Biochemist: The target is a bacterial nucleotidyltransferase domain-containing protein, with this sequence: MLSETDQQIVNRFKGLLHEQGVPVEDLIVFGSRARGDAETDSDLDILIVVSRKDKEVVRIVDHCAWEIGFNESIIIQPVVMTHQQAYESPERVSLLMQAVREEGVHV

The starting binder is a nanobody, numbered sequentially along its chain: QVQLQESGGGLVQPGGSLRLSCAASGFSISTAMLRWYRQAPGEEREFVAFIIGPRDRTNYADSVKGRFTISRDNGKNTLYLQMNSLKPEDTAVYFCVAEFNPDRASWGQGTQVTVSS

Here is the predicted structure of the unmutated complex.
């Protein structure tokens, strides 16, 4: 479960992604902050499911994550996948997607 | 021109201490994510520590937790790494890094730390 502080950080990140034109379909926090066992200095692991993925989308996501993370004094670790990559391809059985399915918090 | 210059390395006995400094010029260290990395001969570069953002949030590699302390002095534009209880395994070239965004970082030239009897 996300803390109130983490939810506010994610909301700012989501807002910035929207402002920058990233075609977000879903945002899913996973890892220790989703499980509720995070240390204050734990990374914020977040999957961004997009309708279309290219190098520019990935670059914009990385910059948004860096800006929000810098201002909040945390490391945001973004992973960008299309819907097909997340739910319909071999990546869906990866250790990352297993964590997302088991403990992910949709935001 | 952005530059980072490390100093304070040297030869030290096991159990000893060193303090590394990284003097920055051409930018304010308050605007960057700051990190230390190290590289032992024949190995890949290994993360050591970072300090980030306005609250000075820090984190460390497990191998150095409790022994190393990262800090900075914005007034002197200098990043530090205090290394205590040094072990032979800490022998490496140590680099400071300033990350300005995901696409742009500057690295120092490195300073050698050797821990040996």
């Amino acid at each position: 479960m996300l803390s109130e502080t983490d939810q506010q950080i994610v909301n700012r990140f989501k807002g910035l992604l929207h402002e920058q034109g990233v075609p977000v379909e879903d945002l899913i926090v996973f890892g220790s902050r989703a499980r509720g066992d995070a240390e204050t200095d734990s990374d914020l692991d977040i999957l961004i499911v997009v309708s279309r993925k290219d190098k520019e989308v990935v670059r914009i996501v990385d910059h948004c994550a860096w800006e929000i993370g810098f201002n909040e004094s945390i490391i945001i670790q973004p992973v960008v996948m299309t819907h097909q990559q997340a739910y319909e391809s071999p990546e869906r059985v990866s250790l990352l997607m297993q964590a997302v399915r088991e403990e992910g918090v949709h935001v | 021109q952005v530059q980072l210059q490390e100093s304070g390395g040297g030869l030290v006995q096991p159990g000893g201490s060193l303090r590394l400094s990284c003097a920055a010029s051409g930018f304010s260290i308050s605007t960057a994510m700051l990190r230390w990395y190290r590289q032992a001969p024949g190995e890949e570069r290994e993360f050591v520590a970072f300090i980030i953002g306005p609250r000075d949030r820090t984190n460390y590699a497990d191998s150095v937790k409790g022994r190393f302390t990262i800090s900075r002095d914005n007034g002197k534009n200098t990043l530090y790494l205090q290394m205590n209880s040094l072990k032979p395994e800490d022998t490496a070239v140590y680099f400071c890094v300033a990350e300005f965004n995901p696409d742009r970082a500057s690295w120092g030239q490195g300073t050698q730390v050797t821990v040996s009897s």

Where does it sit?

Structural biologist: All structures and binding outcomes here are computed, and none is measured. The nanobody's CDR3 lies against a target helix bearing D62, H63 and W66, while CDR1 meets W66, F70 and I75. CDR2 covers target F70 through S73 and I75, and reaches the loop at T40.

Biochemist: Take R55->K + D103->Y. Binder R55 hydrogen-bonds to target E72 and S73, and binder D103 to target H63. Does this variant bind less or more avidly?

Structural biologist: More avidly, by prediction, so it becomes the parent sequence. K55 keeps the backbone bond to S73 but loses E72. Y103 lies against target R59, D62 and H63 and hydrogen-bonds to D62. Covering more helix plausibly helps, though the two mutations share the credit.

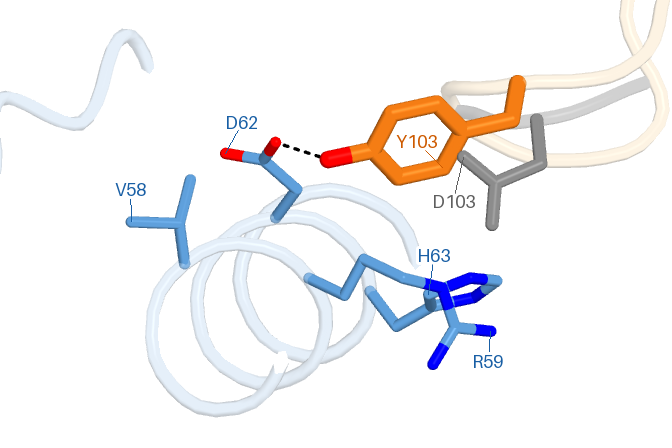
D103->Y beside target R59, D62 and H63, with the old side chain gray, the new one orange and target residues blue. Each close-up shows one of several predicted models, with close polar atoms joined by dashes; the discussion ignores those that don't recur across predictions.

Biochemist: R57->Y + Y103->N replaces that tyrosine and the CDR2 arginine bonded to the backbone of target T40, D41 and S73. Would it be preferred over the parent sequence?

Structural biologist: No, the parent is predicted to bind far better. The variant has no reliable placement. Asparagine would cover less helix, and a ring at 57 may fit the loops poorly.

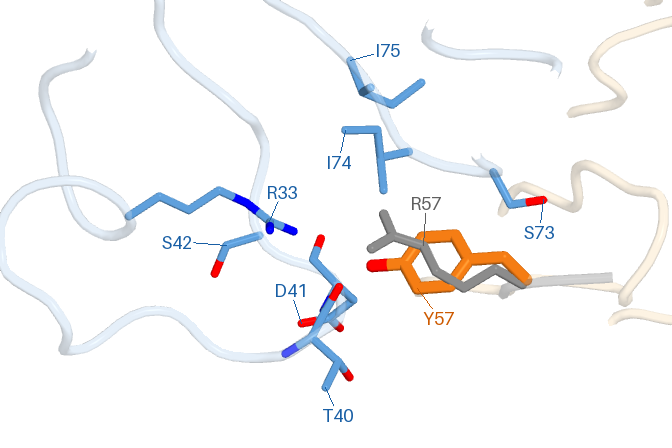
R57->Y, overlaid on the earlier pose, near target T40, D41 and S73.

Biochemist: Binder P102 rests against target D62, H63 and W66. Does P102->L make the binder less effective?

Structural biologist: Yes, much less in the prediction, with no convincing pose. Proline probably both fits this patch and constrains the CDR3 backbone, which leucine cannot do.

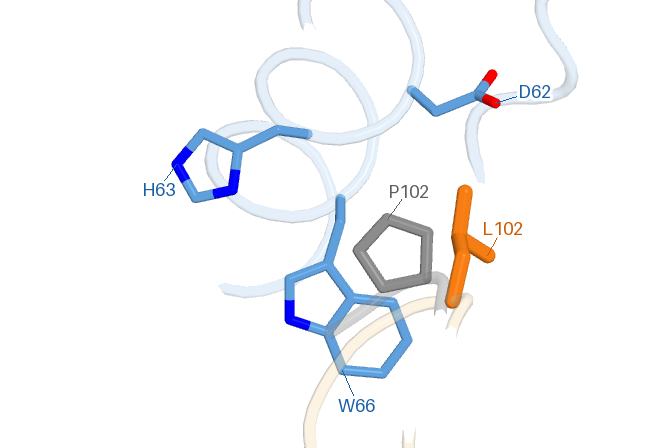
P102->L beside target D62, H63 and W66.

Biochemist: R57->H + F100->P changes the loop-binding arginine and a CDR3 phenylalanine that grazes target W66. Would binding be unaffected?

Structural biologist: No, computed binding drops sharply, and the pose is uncertain. Histidine may not reach the target backbone, or an extra proline may distort CDR3.

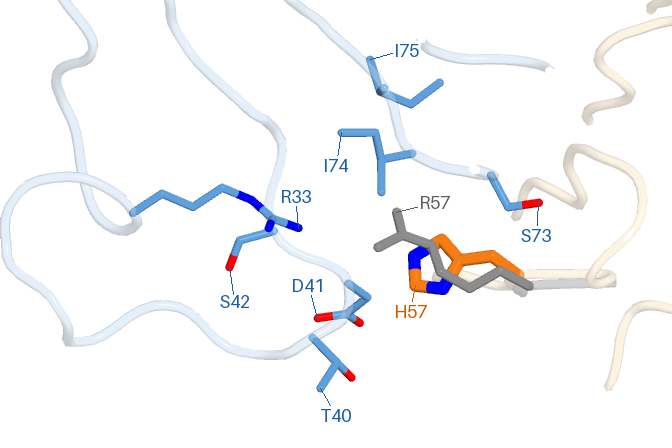
R57->H near target T40, D41 and S73.

Biochemist: Binder E99 hydrogen-bonds to target W66, and binder N101 leans on target H63. Would E99->D + N101->E bind weaker or stronger?

Structural biologist: Much weaker is the prediction, without a dependable pose. Aspartate may be too short to reach W66, and glutamate adds negative charge near a helix already carrying D62.

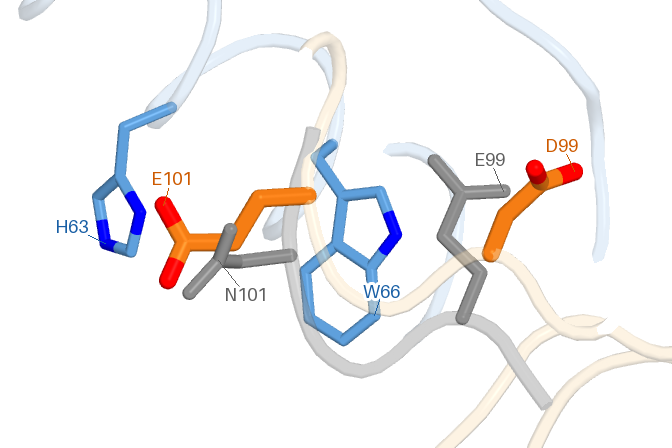
N101->E + E99->D beside target H63 and W66.

Biochemist: D56->A + A105->I changes CDR2 and CDR3 residues with no lasting target contact. Less avid or more?

Structural biologist: More avid, as modelled, and both mutations join the parent sequence. A56 only brushes target S73 and I105 makes no stable contact, so the interface does not explain the gain.

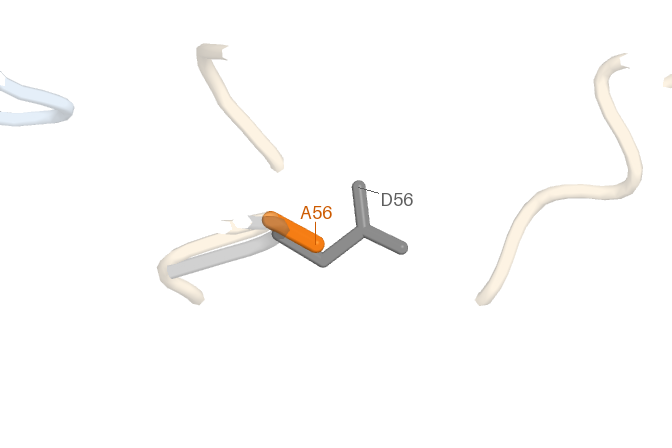
D56->A, with no target residue near enough to draw.

Biochemist: In R35->A + Y103->F, binder R35 only skims target I75, while Y103 covers target R59, D62 and H63. Is this variant preferred?

Structural biologist: No, the prediction strongly favors the parent. A35 makes no lasting contact, and F103 keeps only R59. Binder M33 also loses target W66 and F70, and binder P54 loses F70. The missing hydroxyl bond to D62 may matter, but so may R35's support of neighboring binder residues.

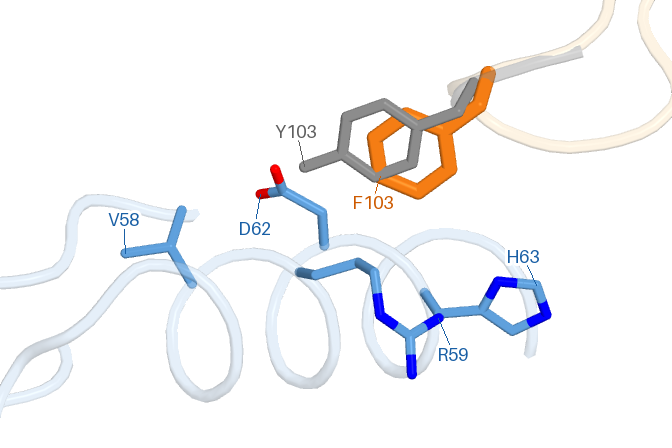
Y103->F beside target R59, D62 and H63.

Biochemist: Binder T31 lightly touches target W66 and F70, and N101 sits against target H63. Does T31->W + N101->L impair binding?

Structural biologist: Yes, predicted binding falls steeply, and no clear pose emerges. Tryptophan may crowd the target's aromatic rings, or CDR3 may need asparagine's small, neutral amide.

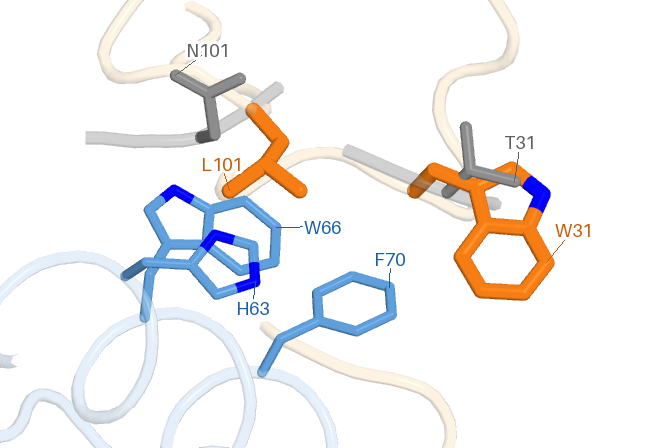
N101->L + T31->W near target H63, W66 and F70.

Biochemist: A32->L + Y103->F enlarges a CDR1 residue grazing target F70 and removes the hydroxyl near target D62. Is binding unchanged?

Structural biologist: No, it is expected to drop greatly, with no trustworthy pose. Both F103 variants fare badly, which suggests the hydroxyl matters, but each carries another mutation. Here leucine could crowd CDR1.

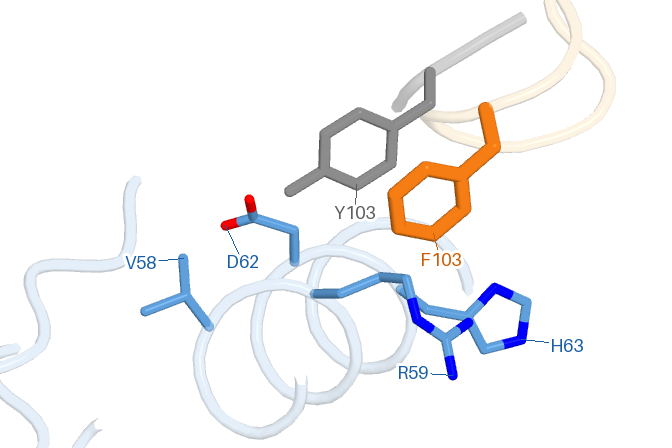
Y103->F next to target R59, D62 and H63.

Biochemist: Binder R57 now contacts target T40, D41 and S73, and binder N59 just reaches D41. Would R57->N + N59->H be weaker or stronger?

Structural biologist: Probably neither; the predictions are roughly equal, and the parent stays. N57 holds only S73, including a bond to its backbone, while H59 packs against D41 and hydrogen-bonds to it. The pair seems to share arginine's job, so R57 is replaceable in this setting.

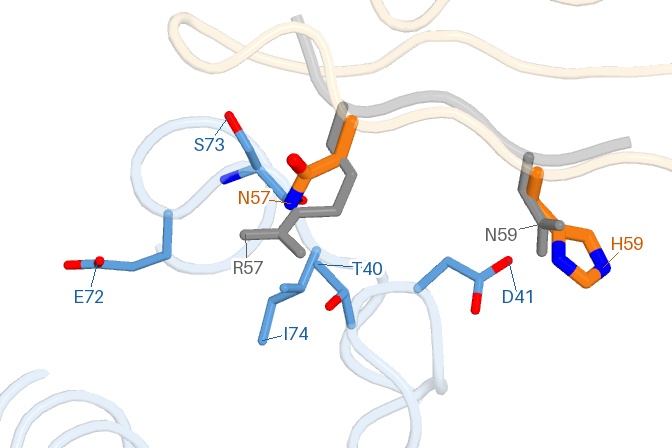
R57->N + N59->H near target T40, D41 and S73.

Biochemist: R104->D reverses a CDR3 charge that has no stable contact with the target. Less avid or more?

Structural biologist: About equally avid in the model, so R104 is retained. D104 does not engage the target either, which probably explains the tolerance.

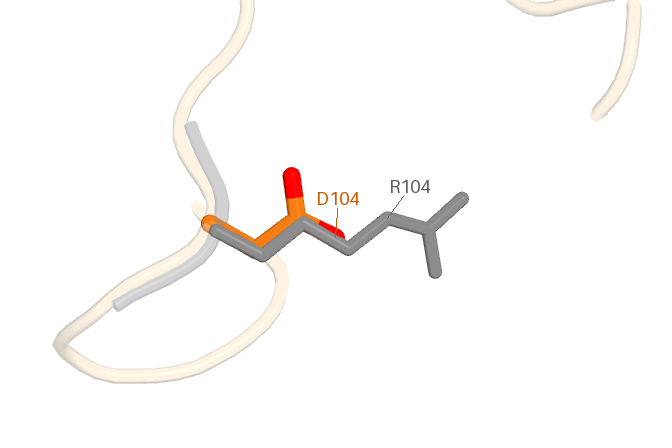
R104->D, with no target residue within drawing range.

Biochemist: P102->S puts a small polar residue where proline meets target D62, H63 and W66. Would it be preferred?

Structural biologist: No, it is predicted to be far worse and cannot be placed confidently. A larger and a smaller replacement have each lost on their own, pointing to proline's ring shape and rigidity.

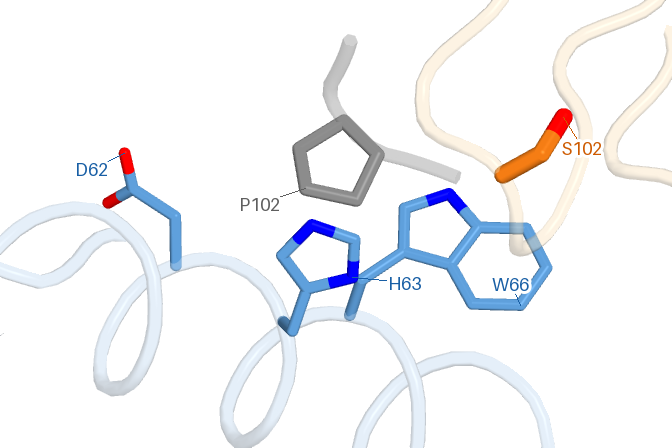
P102->S, superimposed on the earlier pose, beside target D62, H63 and W66.

Biochemist: Binder M33 packs against target W66, F70 and I75. Does M33->I make it less effective?

Structural biologist: No, more effective by prediction, and I33 enters the parent sequence. It keeps W66 and F70 but gives up I75, and binder P54 loses F70, so added contact is not the explanation. A stiffer, branched hydrophobic side chain may sit better against the two rings.

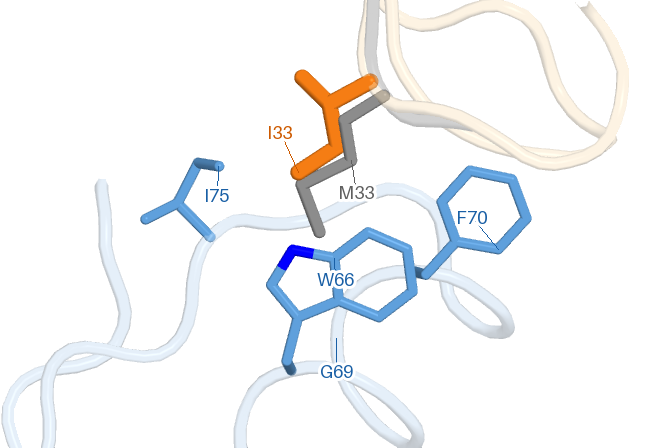
M33->I among target W66, F70 and I75.

Biochemist: I33->E + Y103->D places acids where the binder meets target W66 and F70, and target R59, D62 and H63. Is binding unaffected?

Structural biologist: No, modelled binding falls a long way. D103 forms a salt bridge with R59 and a hydrogen bond to H63, but E33 only grazes W66, F70 and I75, and binder I52 loses target I74 and I75. The salt bridge apparently cannot offset lost packing and a charge on a hydrophobic patch.

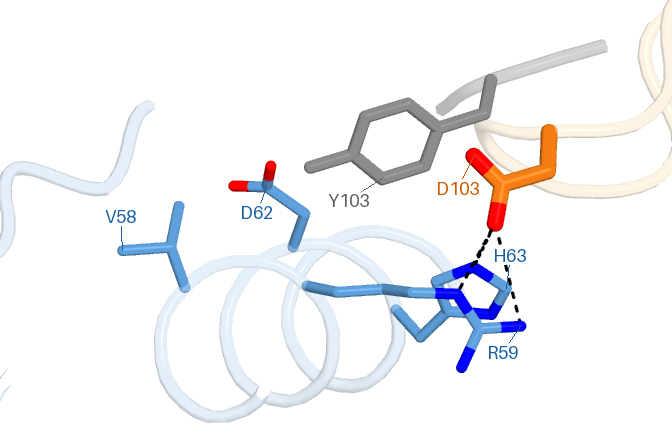
Y103->D beside target R59, D62 and H63.

Biochemist: Consider I33->Y + I52->N. Binder I33 touches target W66 and F70, while I52 spans F70, S73, I74 and I75, with a backbone bond to S73. Weaker or stronger?

Structural biologist: Far weaker, the prediction says, with no credible pose. Tyrosine may be too bulky beside the rings, and asparagine too polar for this largely hydrophobic surface.

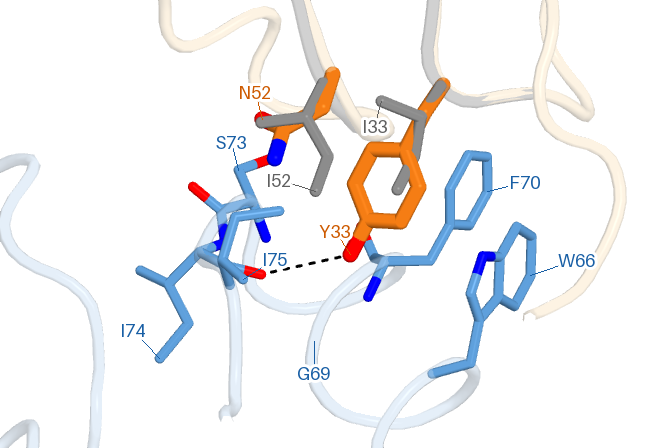
I33->Y + I52->N near target W66, F70, S73, I74 and I75.

Biochemist: In P54->L + Y103->H, binder P54 rests on target N71, and Y103 on target R59, D62 and H63. Less avid or more?

Structural biologist: Much less avid, as computed. L54 leaves N71 and merely brushes S73, while binder I52 loses target I74 and I75. H103 bonds to D62 but lacks tyrosine's packing. CDR2 may shift without its proline, and the D62 bond alone seems insufficient to hold the interface together.

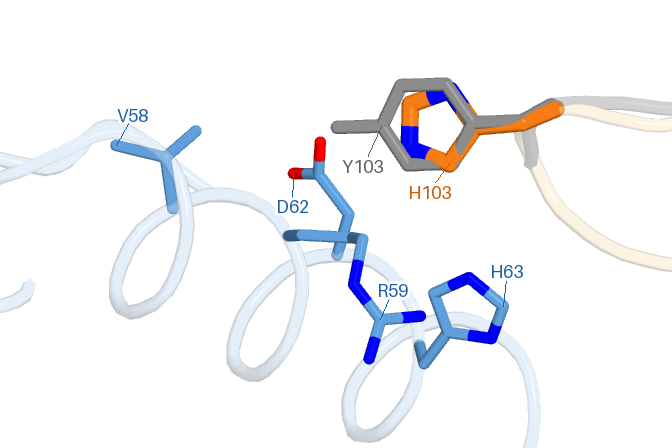
Y103->H beside target R59, D62 and H63.

Biochemist: Which design comes out best overall?

Structural biologist: The one carrying M33->I + R55->K + D56->A + D103->Y + A105->I. It has a confidently modelled interface and is predicted to bind far better than the start. Its sequence is: QVQLQESGGGLVQPGGSLRLSCAASGFSISTAILRWYRQAPGEEREFVAFIIGPKARTNYADSVKGRFTISRDNGKNTLYLQMNSLKPEDTAVYFCVAEFNPYRISWGQGTQVTVSS

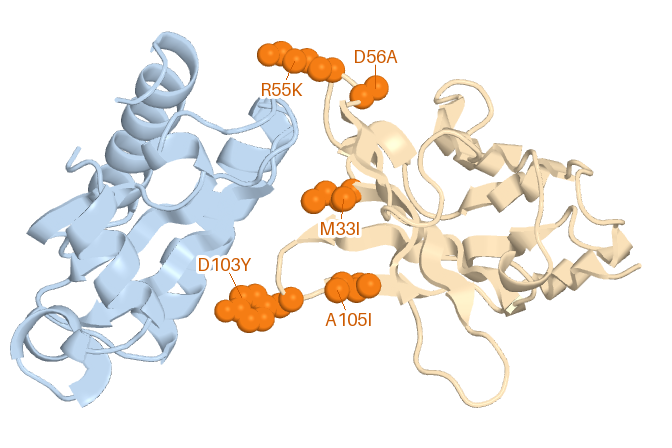
The final complex, with the target pale blue, the binder pale orange and side chains that differ from the start as orange spheres.

Biochemist: What does this target want from a binder?

Structural biologist: The predictions favor close packing along its helix and the hydrophobic patch beside it. In CDR3, that means proline at 102 against target D62, H63 and W66, and tyrosine at 103, which both covers the helix and bonds to D62. Binder E99 bonds to W66, and N101 rests on H63. In CDR1, isoleucine at 33 suits target W66 and F70 better than methionine.

In CDR2, the favored design has hydrophobic F50 and I52 on target I75, P54 on N71, and backbone bonds from I52 and K55 to S73. The target's D41 loop accepts either binder R57 or the N57 and H59 pair. Binder position 104 tolerates either charge, while A56 and I105 are favored together for reasons the contacts leave open.

The clearest thing to avoid is replacing P102. The predictions also disfavor variants with bulky residues at 31 to 33, an acid at 33, a polar residue at 52, rings at 57, or substitutes for R35, P54, E99, F100, N101 or Y103, though those warnings all come from paired mutations.